The target is a nuclear transport factor 2 family protein from Acidimicrobiales.

Target sequence: MDAPNPEVTQAVVDRVLIDSLQRAYADGVTRRSWGDVASLFLPDATVSLDLVTRPSIELDGPDAIVGFIGPAVDDFEFFEFAIVNSYVDLWPGADPTLATSRVFMCELRVPRGSKERSDAFGRYDDTYRKVDGTWRIASRRYRSLARFPDGTIHPFGG

Starting minibinder: DEELEELMDRFYEMLEELRDEDEGLAEQVDRVEGNIDRWERAYDEVPEEDREEFAKYIVNFSEFMIRRIKERAEEER

A model of the two together, with the target as the first chain:
């Protein structure tokens, strides 16, 4: 057999596309290109922010999502978003239009008016949907894991 | 809080001006107003000690989204 099974080929393609979507998010947030970031989410996408020590913040739709993130990033003179590690699970329930991921990430930051780093580490639990050949983020749950230098450490997100 | 209510009244006025100036912005303005309303309703559920910080998020969101709507209108010209 000289060619891969079509299902195996599609799995490789979908994994690469989802990895690229995750990288596009990291790139867009670092560049503070909120239009690009918003386009990565479905119109009905939701984000839940679990800050452990406060009530969850729920964001509905791309505008709410970037409307929260944008001002928060504006607090920092230096801001870089890094993916520490990502695990993607394709096609839960054998549905080729669905995927999930677990992403460990960090924000490397310096607040405006400061010379001191203010780094944040977290975990995304994302779901994705493929619509008209394009994968987009359908939902995200963020859990804060650690903040340095002055933060409580929550190794498993509460 | 009287200061928060005054700021939010101003933001709603600005959003209405944007809707009146450009009918093509109506859907985007409606979505932003819906998100602000949802955040304001959530405000009552926030513990008293966290309300000042949460109010800051509502204000920052509103300012940011008004700026985005104006930028999109300029791009369409």
């Amino acid at each position: 057999m000289d060619a891969p099974n079509p299902e195996v080929t599609q799995a490789v393609v979908d994994r690469v596309l989802i990895d690229s979507l995750q990288r596009a998010y990291a790139d867009g947030v670092t560049r503070r290109s909120w239009g690009d970031v918003a386009s990565l989410f479905l119109p009905d996408a939701t984000v839940s922010l679990d800050l452990v020590t406060r009530p969850s913040i729920e964001l509905d739709g791309p505008d709410a999502i970037v409307g929260f993130i944008g001002p928060a990033v504006d607090d920092f003179e230096f801001f870089e978003f890094a993916i520490v590690n990502s695990y993607v699970d394709l096609w839960p329930g054998a549905d080729p239009t669905l995927a999930t991921s677990r992403v460990f990430m960090c924000e490397l930051r310096v607040p405006r008016g400061s010379k001191e780093r203010s780094d944040a580490f977290g975990r995304y639990d994302d779901t994705y949907r493929k619509v008209d050949g394009t994968w987009r983020i359908a939902s995200r749950r963020y859990r804060s894991l650690a903040r340095f230098p002055d933060g409580t450490i929550h190794p498993f997100g509460g | 809080d009287e200061e928060l209510e005054e700021l939010m009244d101003r933001f709603y006025e600005m959003l209405e001006e944007l809707r009146d100036e450009d009918e093509g912005l109506a859907e985007q303005v409606d979505r932003v107003e819906g998100n602000i309303d949802r955040w304001e309703r959530a405000y009552d559920e926030v513990p008293e000690e966290d309300r000042e910080e949460f109010a800051k998020y509502i204000v920052n969101f509103s300012e940011f989204m008004i700026r985005r709507i104006k930028e999109r209108a300029e791009e369409e010209r």

All structures and effects on binding described here are computed, not measured.

What happens on mutating the binder's methionine 65 to arginine, where Met65 in helix 3 rests against target Asp63?

The mutation is predicted to be harmful, and the starting design remains the parent. No reliable bound arrangement emerges, so contacts cannot explain why the opposite charge fails.

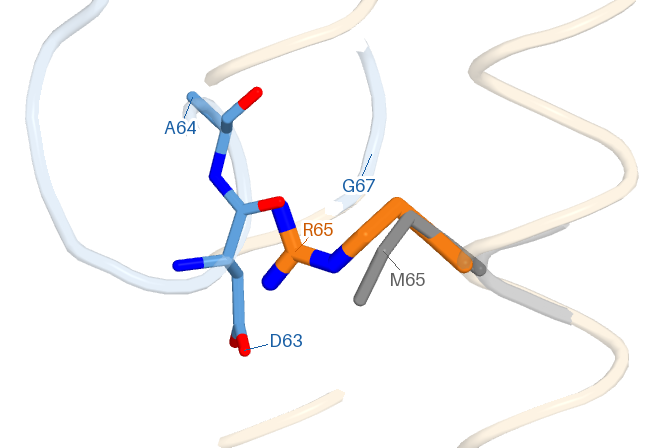
Methionine 65 to arginine, overlaid on the parent's pose, with the old side chain gray, the new one orange, and target Asp63, Ala64 and Gly67 blue. Only one of the repeated predictions is pictured each time, with dashes for its possible hydrogen bonds; only those that persist from model to model count as bonds in the text.

Binder Phe64 lies against target Trp34, Gly67, Gly70 and Pro71. How does phenylalanine 64 to glutamine fare?

This candidate is predicted to be harmful and is dropped. Its placement is uncertain, perhaps because a polar amide covers this nonpolar patch poorly.

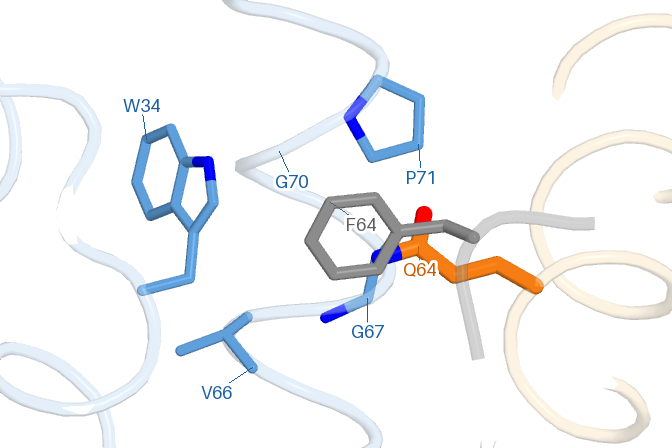
Phenylalanine 64 to glutamine, with target Trp34, Val66, Gly67, Gly70 and Pro71.

What if alanine 42 to leucine, phenylalanine 54 to leucine, tyrosine 57 to glutamate and isoleucine 69 to phenylalanine come together? Of these binder residues, only Tyr57 has steady contacts, with target Ile57 and Phe68.

The set is predicted to be helpful and becomes the parent. Glu57 forms a salt bridge with target Arg54 and still meets Phe68. Leu42 reaches target Pro55, while Leu54 and Phe69 graze target Arg54 and Asp63, respectively. Binder Arg31 and Asn35 also engage target Asp60. The new charge pairs may contribute, but no mutation can be credited alone.

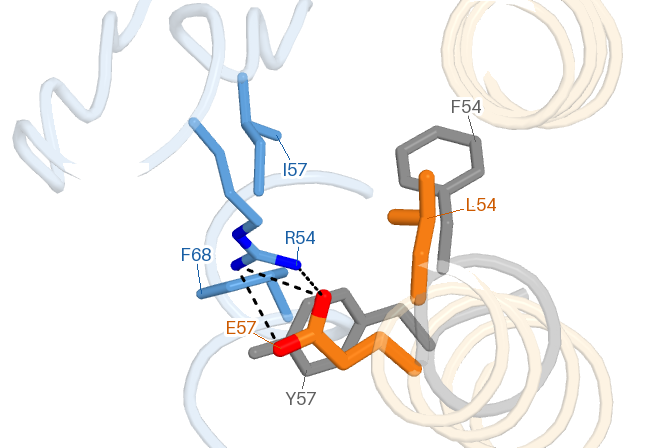
Tyrosine 57 to glutamate and phenylalanine 54 to leucine, with target Arg54, Ile57 and Phe68.

What follows from aspartate 50 to glycine, phenylalanine 61 to leucine, glutamate 71 to arginine and arginine 72 to glutamate? Asp50 brushes target Thr53 and Arg54, Phe61 covers target Ala64 and Gly67, Glu71 has no steady partner, and Arg72 pairs with target Asp63.

Predicted to be very harmful, the combination is discarded. It cannot be reliably placed on the target. An acid near target Asp63 is one possible cause among several.

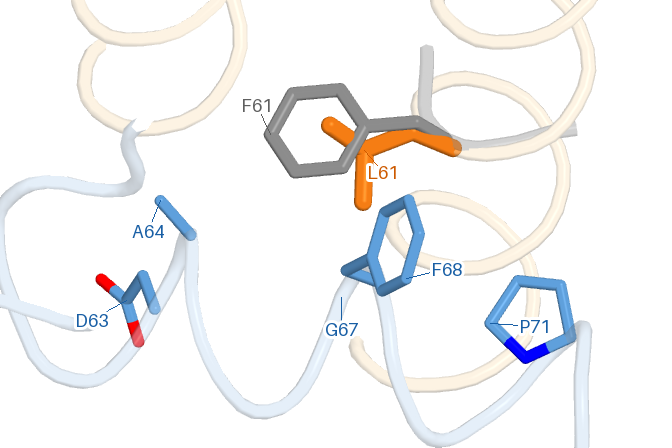
Phenylalanine 61 to leucine, with target Asp63, Ala64, Gly67, Phe68 and Pro71.

Binder Leu42 touches target Pro55. What does leucine 42 to valine do?

It is predicted to be harmless but no improvement, so the parent stays. Val42 loses the contact, while binder Arg38 pairs with target Asp60. The leucine's contact seems dispensable.

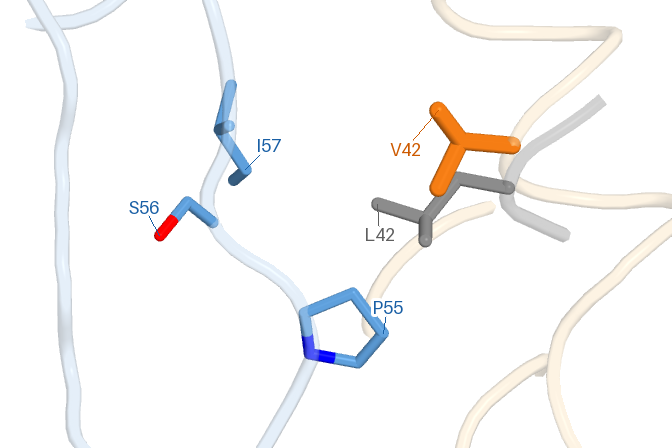
Leucine 42 to valine, with target Pro55, Ser56 and Ile57.

In binder helix 2, Gln28 only just reaches target Asp63. What about glutamine 28 to arginine?

This mutation is predicted to be very helpful and is carried forward. Arg28 forms a salt bridge with target Asp63, while binder Arg72 loses its own. Position 28 may be the better place from which to offer that acid a positive charge.

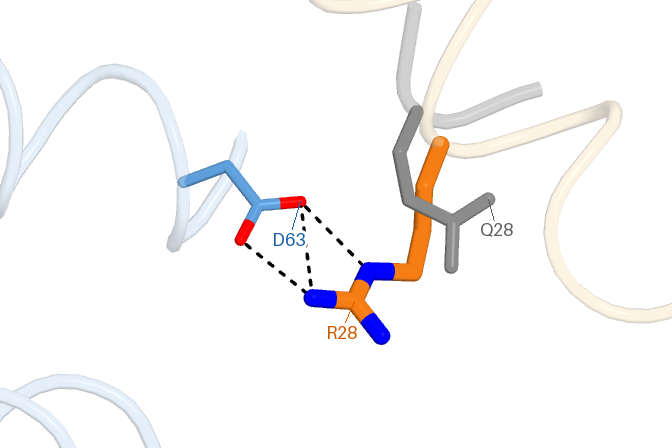
Glutamine 28 to arginine, with target Asp63.

With Arg28 now paired to target Asp63, how does arginine 28 to aspartate compare?

The reversal is predicted to be very harmful, and arginine stays. Asp28 puts a negative charge beside target Asp63, and the return of binder Arg72's bridge does not compensate. The order of positive, then neutral, then negative suggests that charge governs this position.

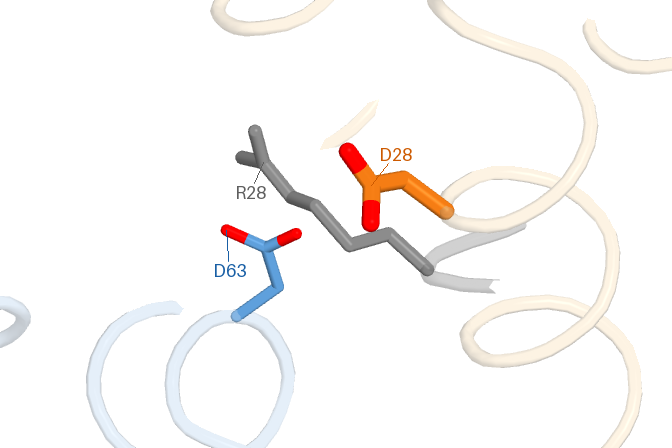
Arginine 28 to aspartate, with target Asp63.

How does a candidate fare with valine 46 to phenylalanine, glutamate 53 to aspartate, leucine 54 to glutamate and glutamate 57 to proline? Val46, in a binder loop, meets target Pro55. Glu53 and Leu54 skim target Arg54, Leu54 also skims target Ile57, and Glu57 engages target Arg54 and Phe68.

Together they are predicted to be very harmful and are not kept. Glu54 takes over the salt bridge, but Phe46 and Asp53 lack steady contacts. Pro57 scarcely reaches target Phe68, and binder Trp39 loses it. Proline may distort helix 3, though its effect is not isolated.

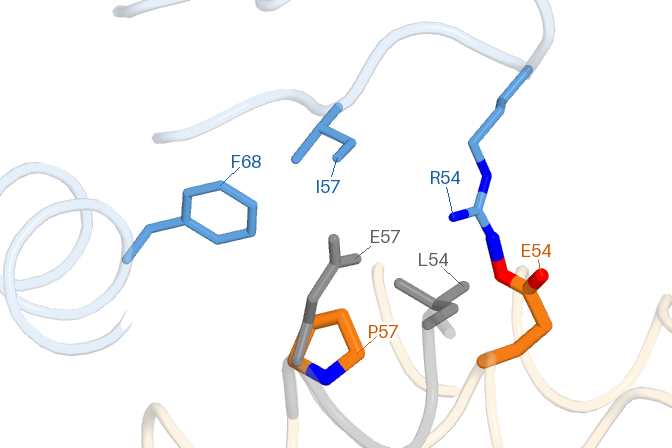
Glutamate 57 to proline and leucine 54 to glutamate, with target Arg54, Ile57 and Phe68.

What comes of phenylalanine 64 to alanine, where the ring spans target Trp34, Gly67, Gly70 and Pro71?

Alanine is predicted to be very harmful, so Phe64 remains. Of those partners, Ala64 retains only Pro71. Glycines leave a flat surface on the target helix, which a broad ring probably covers better than alanine or glutamine can.

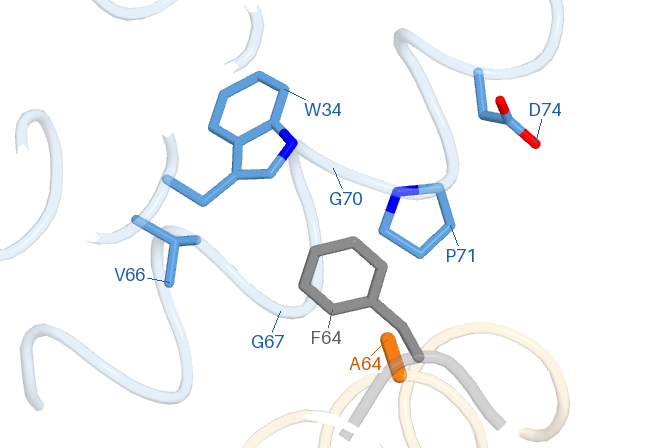
Phenylalanine 64 to alanine, with target Trp34, Val66, Gly67, Gly70, Pro71 and Asp74.

Binder Met65 still leans on target Asp63. What is the effect of methionine 65 to isoleucine?

It is predicted to be helpful, and this candidate becomes the parent. Ile65 keeps the same partner, binder Phe61 gains target Phe68, and binder Phe64 trades target Gly70 for Val66. The benefit may come from how neighbouring rings settle.

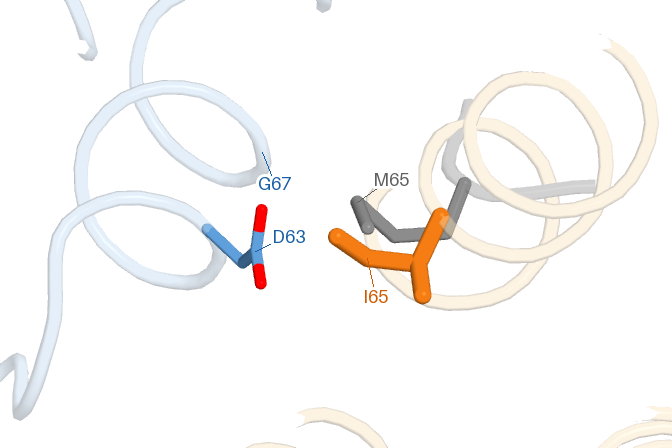
Methionine 65 to isoleucine, with target Asp63 and Gly67.

What about glutamate 53 to glutamine, glutamate 57 to methionine, phenylalanine 61 to isoleucine and phenylalanine 69 to leucine? Glu53 grazes target Arg54, Glu57 engages target Arg54 and Phe68, Phe61 covers target Ala64, Gly67 and Phe68, and Phe69 meets target Asp63.

The group is predicted to be harmless, with no gain, and is not adopted. Gln53 hydrogen-bonds to target Arg54, Met57 lies against target Ile57 and Phe68, Ile61 retains target Gly67 and Phe68, and Leu69 brushes target Asp63. The new contacts may offset the lost salt bridge.

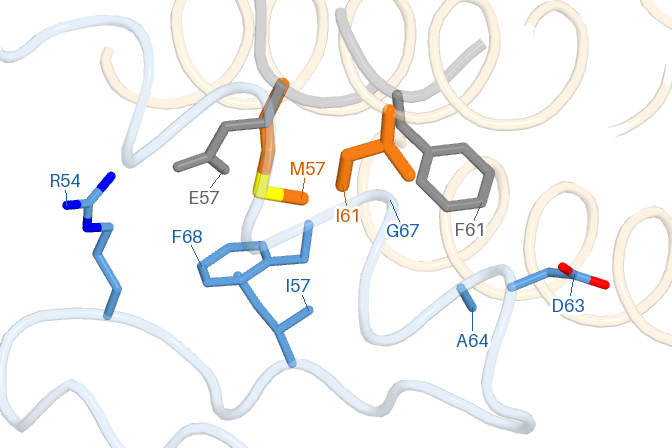
Phenylalanine 61 to isoleucine and glutamate 57 to methionine, with target Arg54, Ile57, Ala64, Gly67 and Phe68.

Binder Arg67 has no lasting contact with the target. Does arginine 67 to glutamate matter?

The swap is predicted to be neutral, leaving the parent in place. Glu67 also lacks a partner, which probably explains why reversing the charge is tolerated.

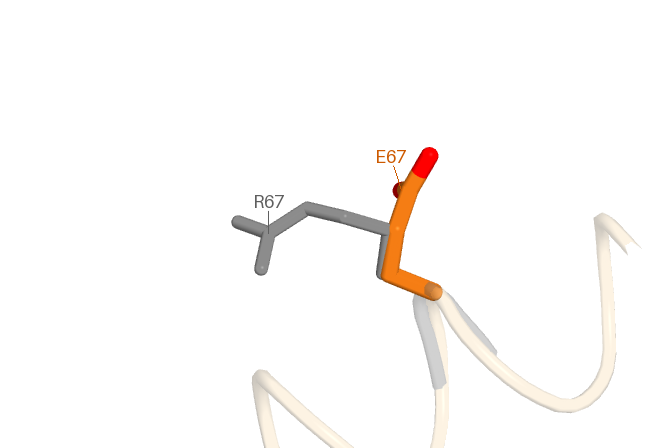
Arginine 67 to glutamate, with no target residue near enough to draw.

And isoleucine 66 to valine, at another helix 3 position without a steady target contact?

Valine is predicted to be harmless but brings no advantage, so Ile66 stays. It makes no steady contact either, and losing one methyl group seems to cost little.

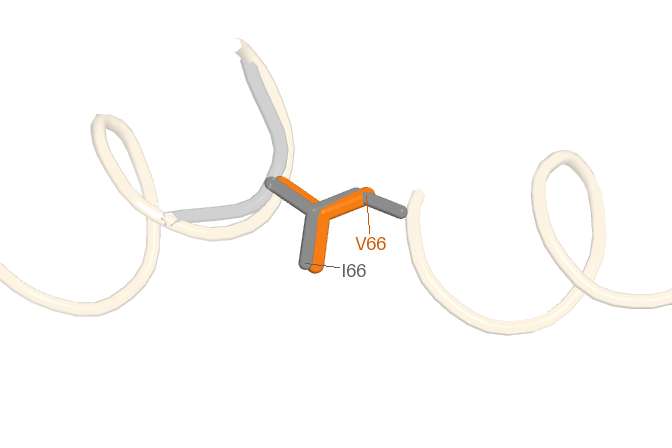
Isoleucine 66 to valine, with no target residue close enough to show.

Binder Ile65 sits against target Asp63. How does isoleucine 65 to leucine turn out?

Leucine is predicted to be very harmful and is rejected. It touches both Asp63 and Gly67 of the target, but binder Trp39 loses its hydrogen bond to the backbone of target Glu58. Since the two side chains are isomers, shape is the likely cause, perhaps through a shift in how the helices sit.

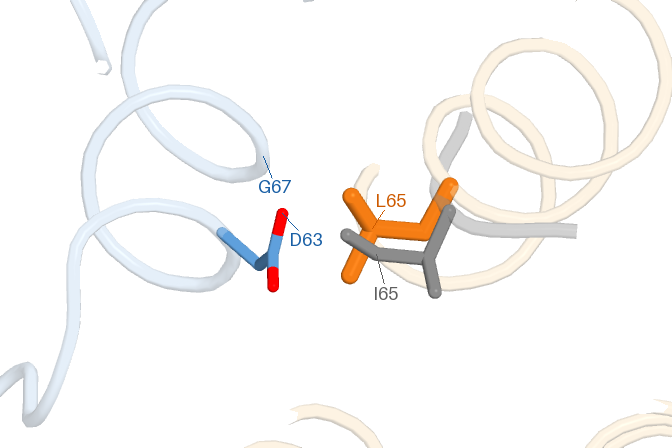
Isoleucine 65 to leucine, with target Asp63 and Gly67.

What does aspartate 50 to leucine do, where Asp50 lightly touches target Thr53, Arg54 and Pro55?

Its predicted effect is neutral, and the parent is unchanged. Leu50 rests against target Arg54, a contact that apparently adds little.

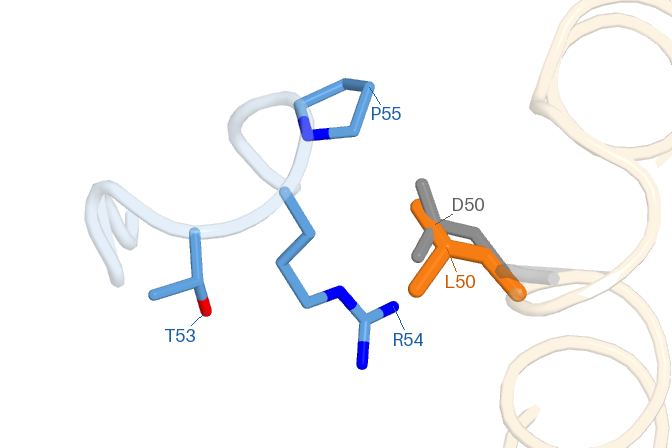
Aspartate 50 to leucine, with target Thr53, Arg54 and Pro55.

What results from asparagine 35 to isoleucine, leucine 54 to glutamine, glutamate 57 to glutamine and phenylalanine 64 to glutamine? Asn35 hydrogen-bonds to the backbone of target Asp60 and touches target Ala64. Leu54 skims target Arg54 and Ile57, Glu57 engages target Arg54 and Phe68, and Phe64 covers target Trp34, Val66, Gly67 and Pro71.

This candidate is predicted to be very harmful and is set aside. No dependable complex emerges. Gln64 is a suspect, given its effect alone, but removing the hydrogen-bonding group at 35 and the charge at 57 may also matter.

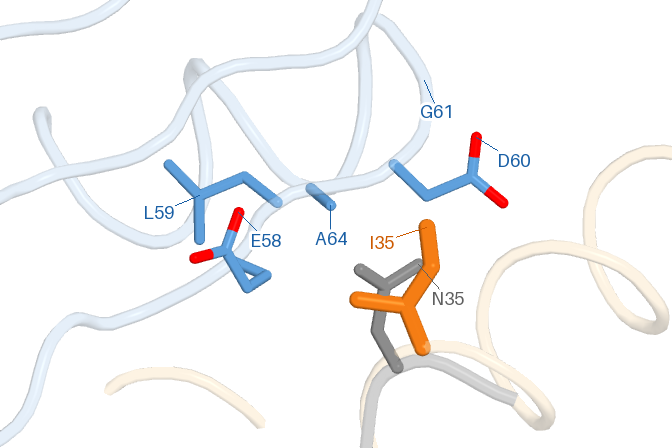
Asparagine 35 to isoleucine, overlaid on the parent's pose, with target Glu58, Leu59, Asp60, Gly61 and Ala64.

How do arginine 31 to tyrosine, valine 46 to lysine, asparagine 60 to aspartate and phenylalanine 69 to methionine fare together? Arg31 forms a salt bridge with target Asp60, while the others touch target Pro55, Pro71 and Asp63, respectively.

They are predicted to be very harmful, and the parent stands. The binder's position becomes uncertain. Removing a positive charge and adding an acid near an acidic surface could contribute, but the causes cannot be separated.

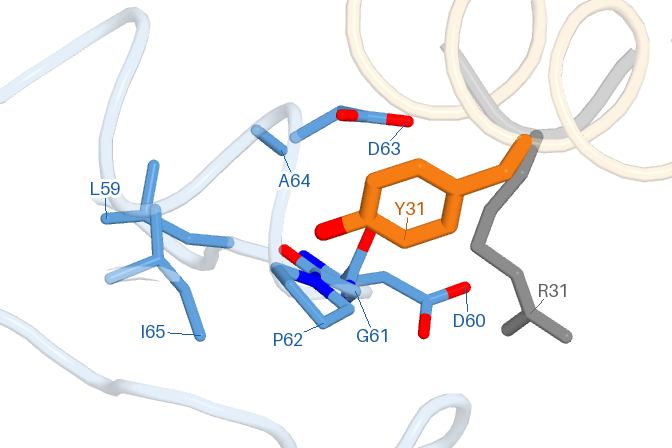
Arginine 31 to tyrosine, overlaid on the parent's pose, with target residues Leu59 through Ile65.

What about arginine 38 to asparagine, aspartate 50 to tyrosine, lysine 56 to asparagine and arginine 68 to tyrosine? Arg38 hydrogen-bonds to the backbone of target Glu58, Asp50 brushes target Thr53 through Pro55, Lys56 grazes target Asp75, and Arg68 pairs with target Asp63.

Predicted to be harmless but no better, the set is not carried forward. Asn38 and Asn56 lack steady contacts. Tyr50 lies along the target loop and hydrogen-bonds to its Thr53 backbone, while Tyr68 hydrogen-bonds to target Asp63 and touches Val66. Gains and losses may cancel.

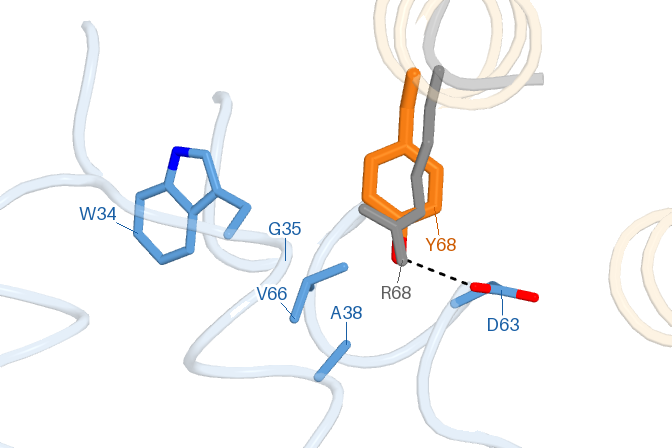
Arginine 68 to tyrosine, with target Trp34, Gly35, Ala38, Asp63 and Val66.

The best design overall carries Arg28, Leu42, Leu54, Glu57, Ile65 and Phe69. Together these mutations are predicted to be very helpful relative to the start, and the interface is modelled with confidence.

Final sequence: DEELEELMDRFYEMLEELRDEDEGLAERVDRVEGNIDRWERLYDEVPEEDREELAKEIVNFSEFIIRRFKERAEEER

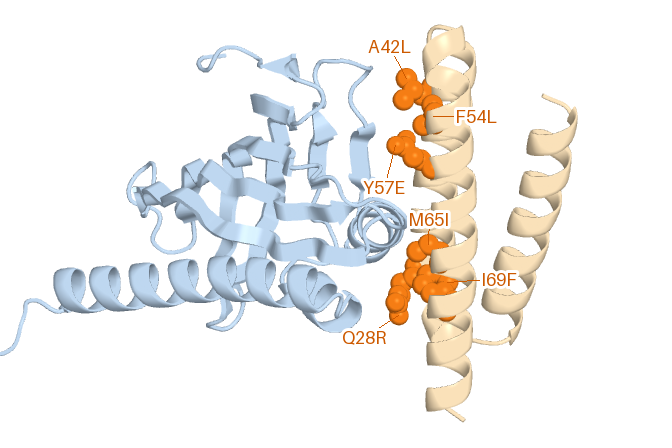
The final complex, with the target pale blue, the binder pale orange and side chains that differ from the start as orange spheres.

The predictions favor a binder that meets this target's acids with arginines from helix 2, above all Arg28 at target Asp63, alongside Arg31 at target Asp60. On helix 3, they favor a broad ring at 64 over target Trp34, Val66, Gly67 and Pro71, with isoleucine at 65. Other modelled contacts are not tested singly: binder Asn35, Arg38 and Trp39 hydrogen-bond to the backbone of the target strand, binder Trp39, Glu57 and Phe61 gather around target Phe68, and binder Val46 and Glu57 hold target Pro55 and Arg54.

Binder positions 42, 50, 66 and 67 tolerate the single mutations tried. The predictions disfavor an acid at 28, a small or polar residue at 64, and arginine or leucine at 65, and they count less certainly against proline within helix 3.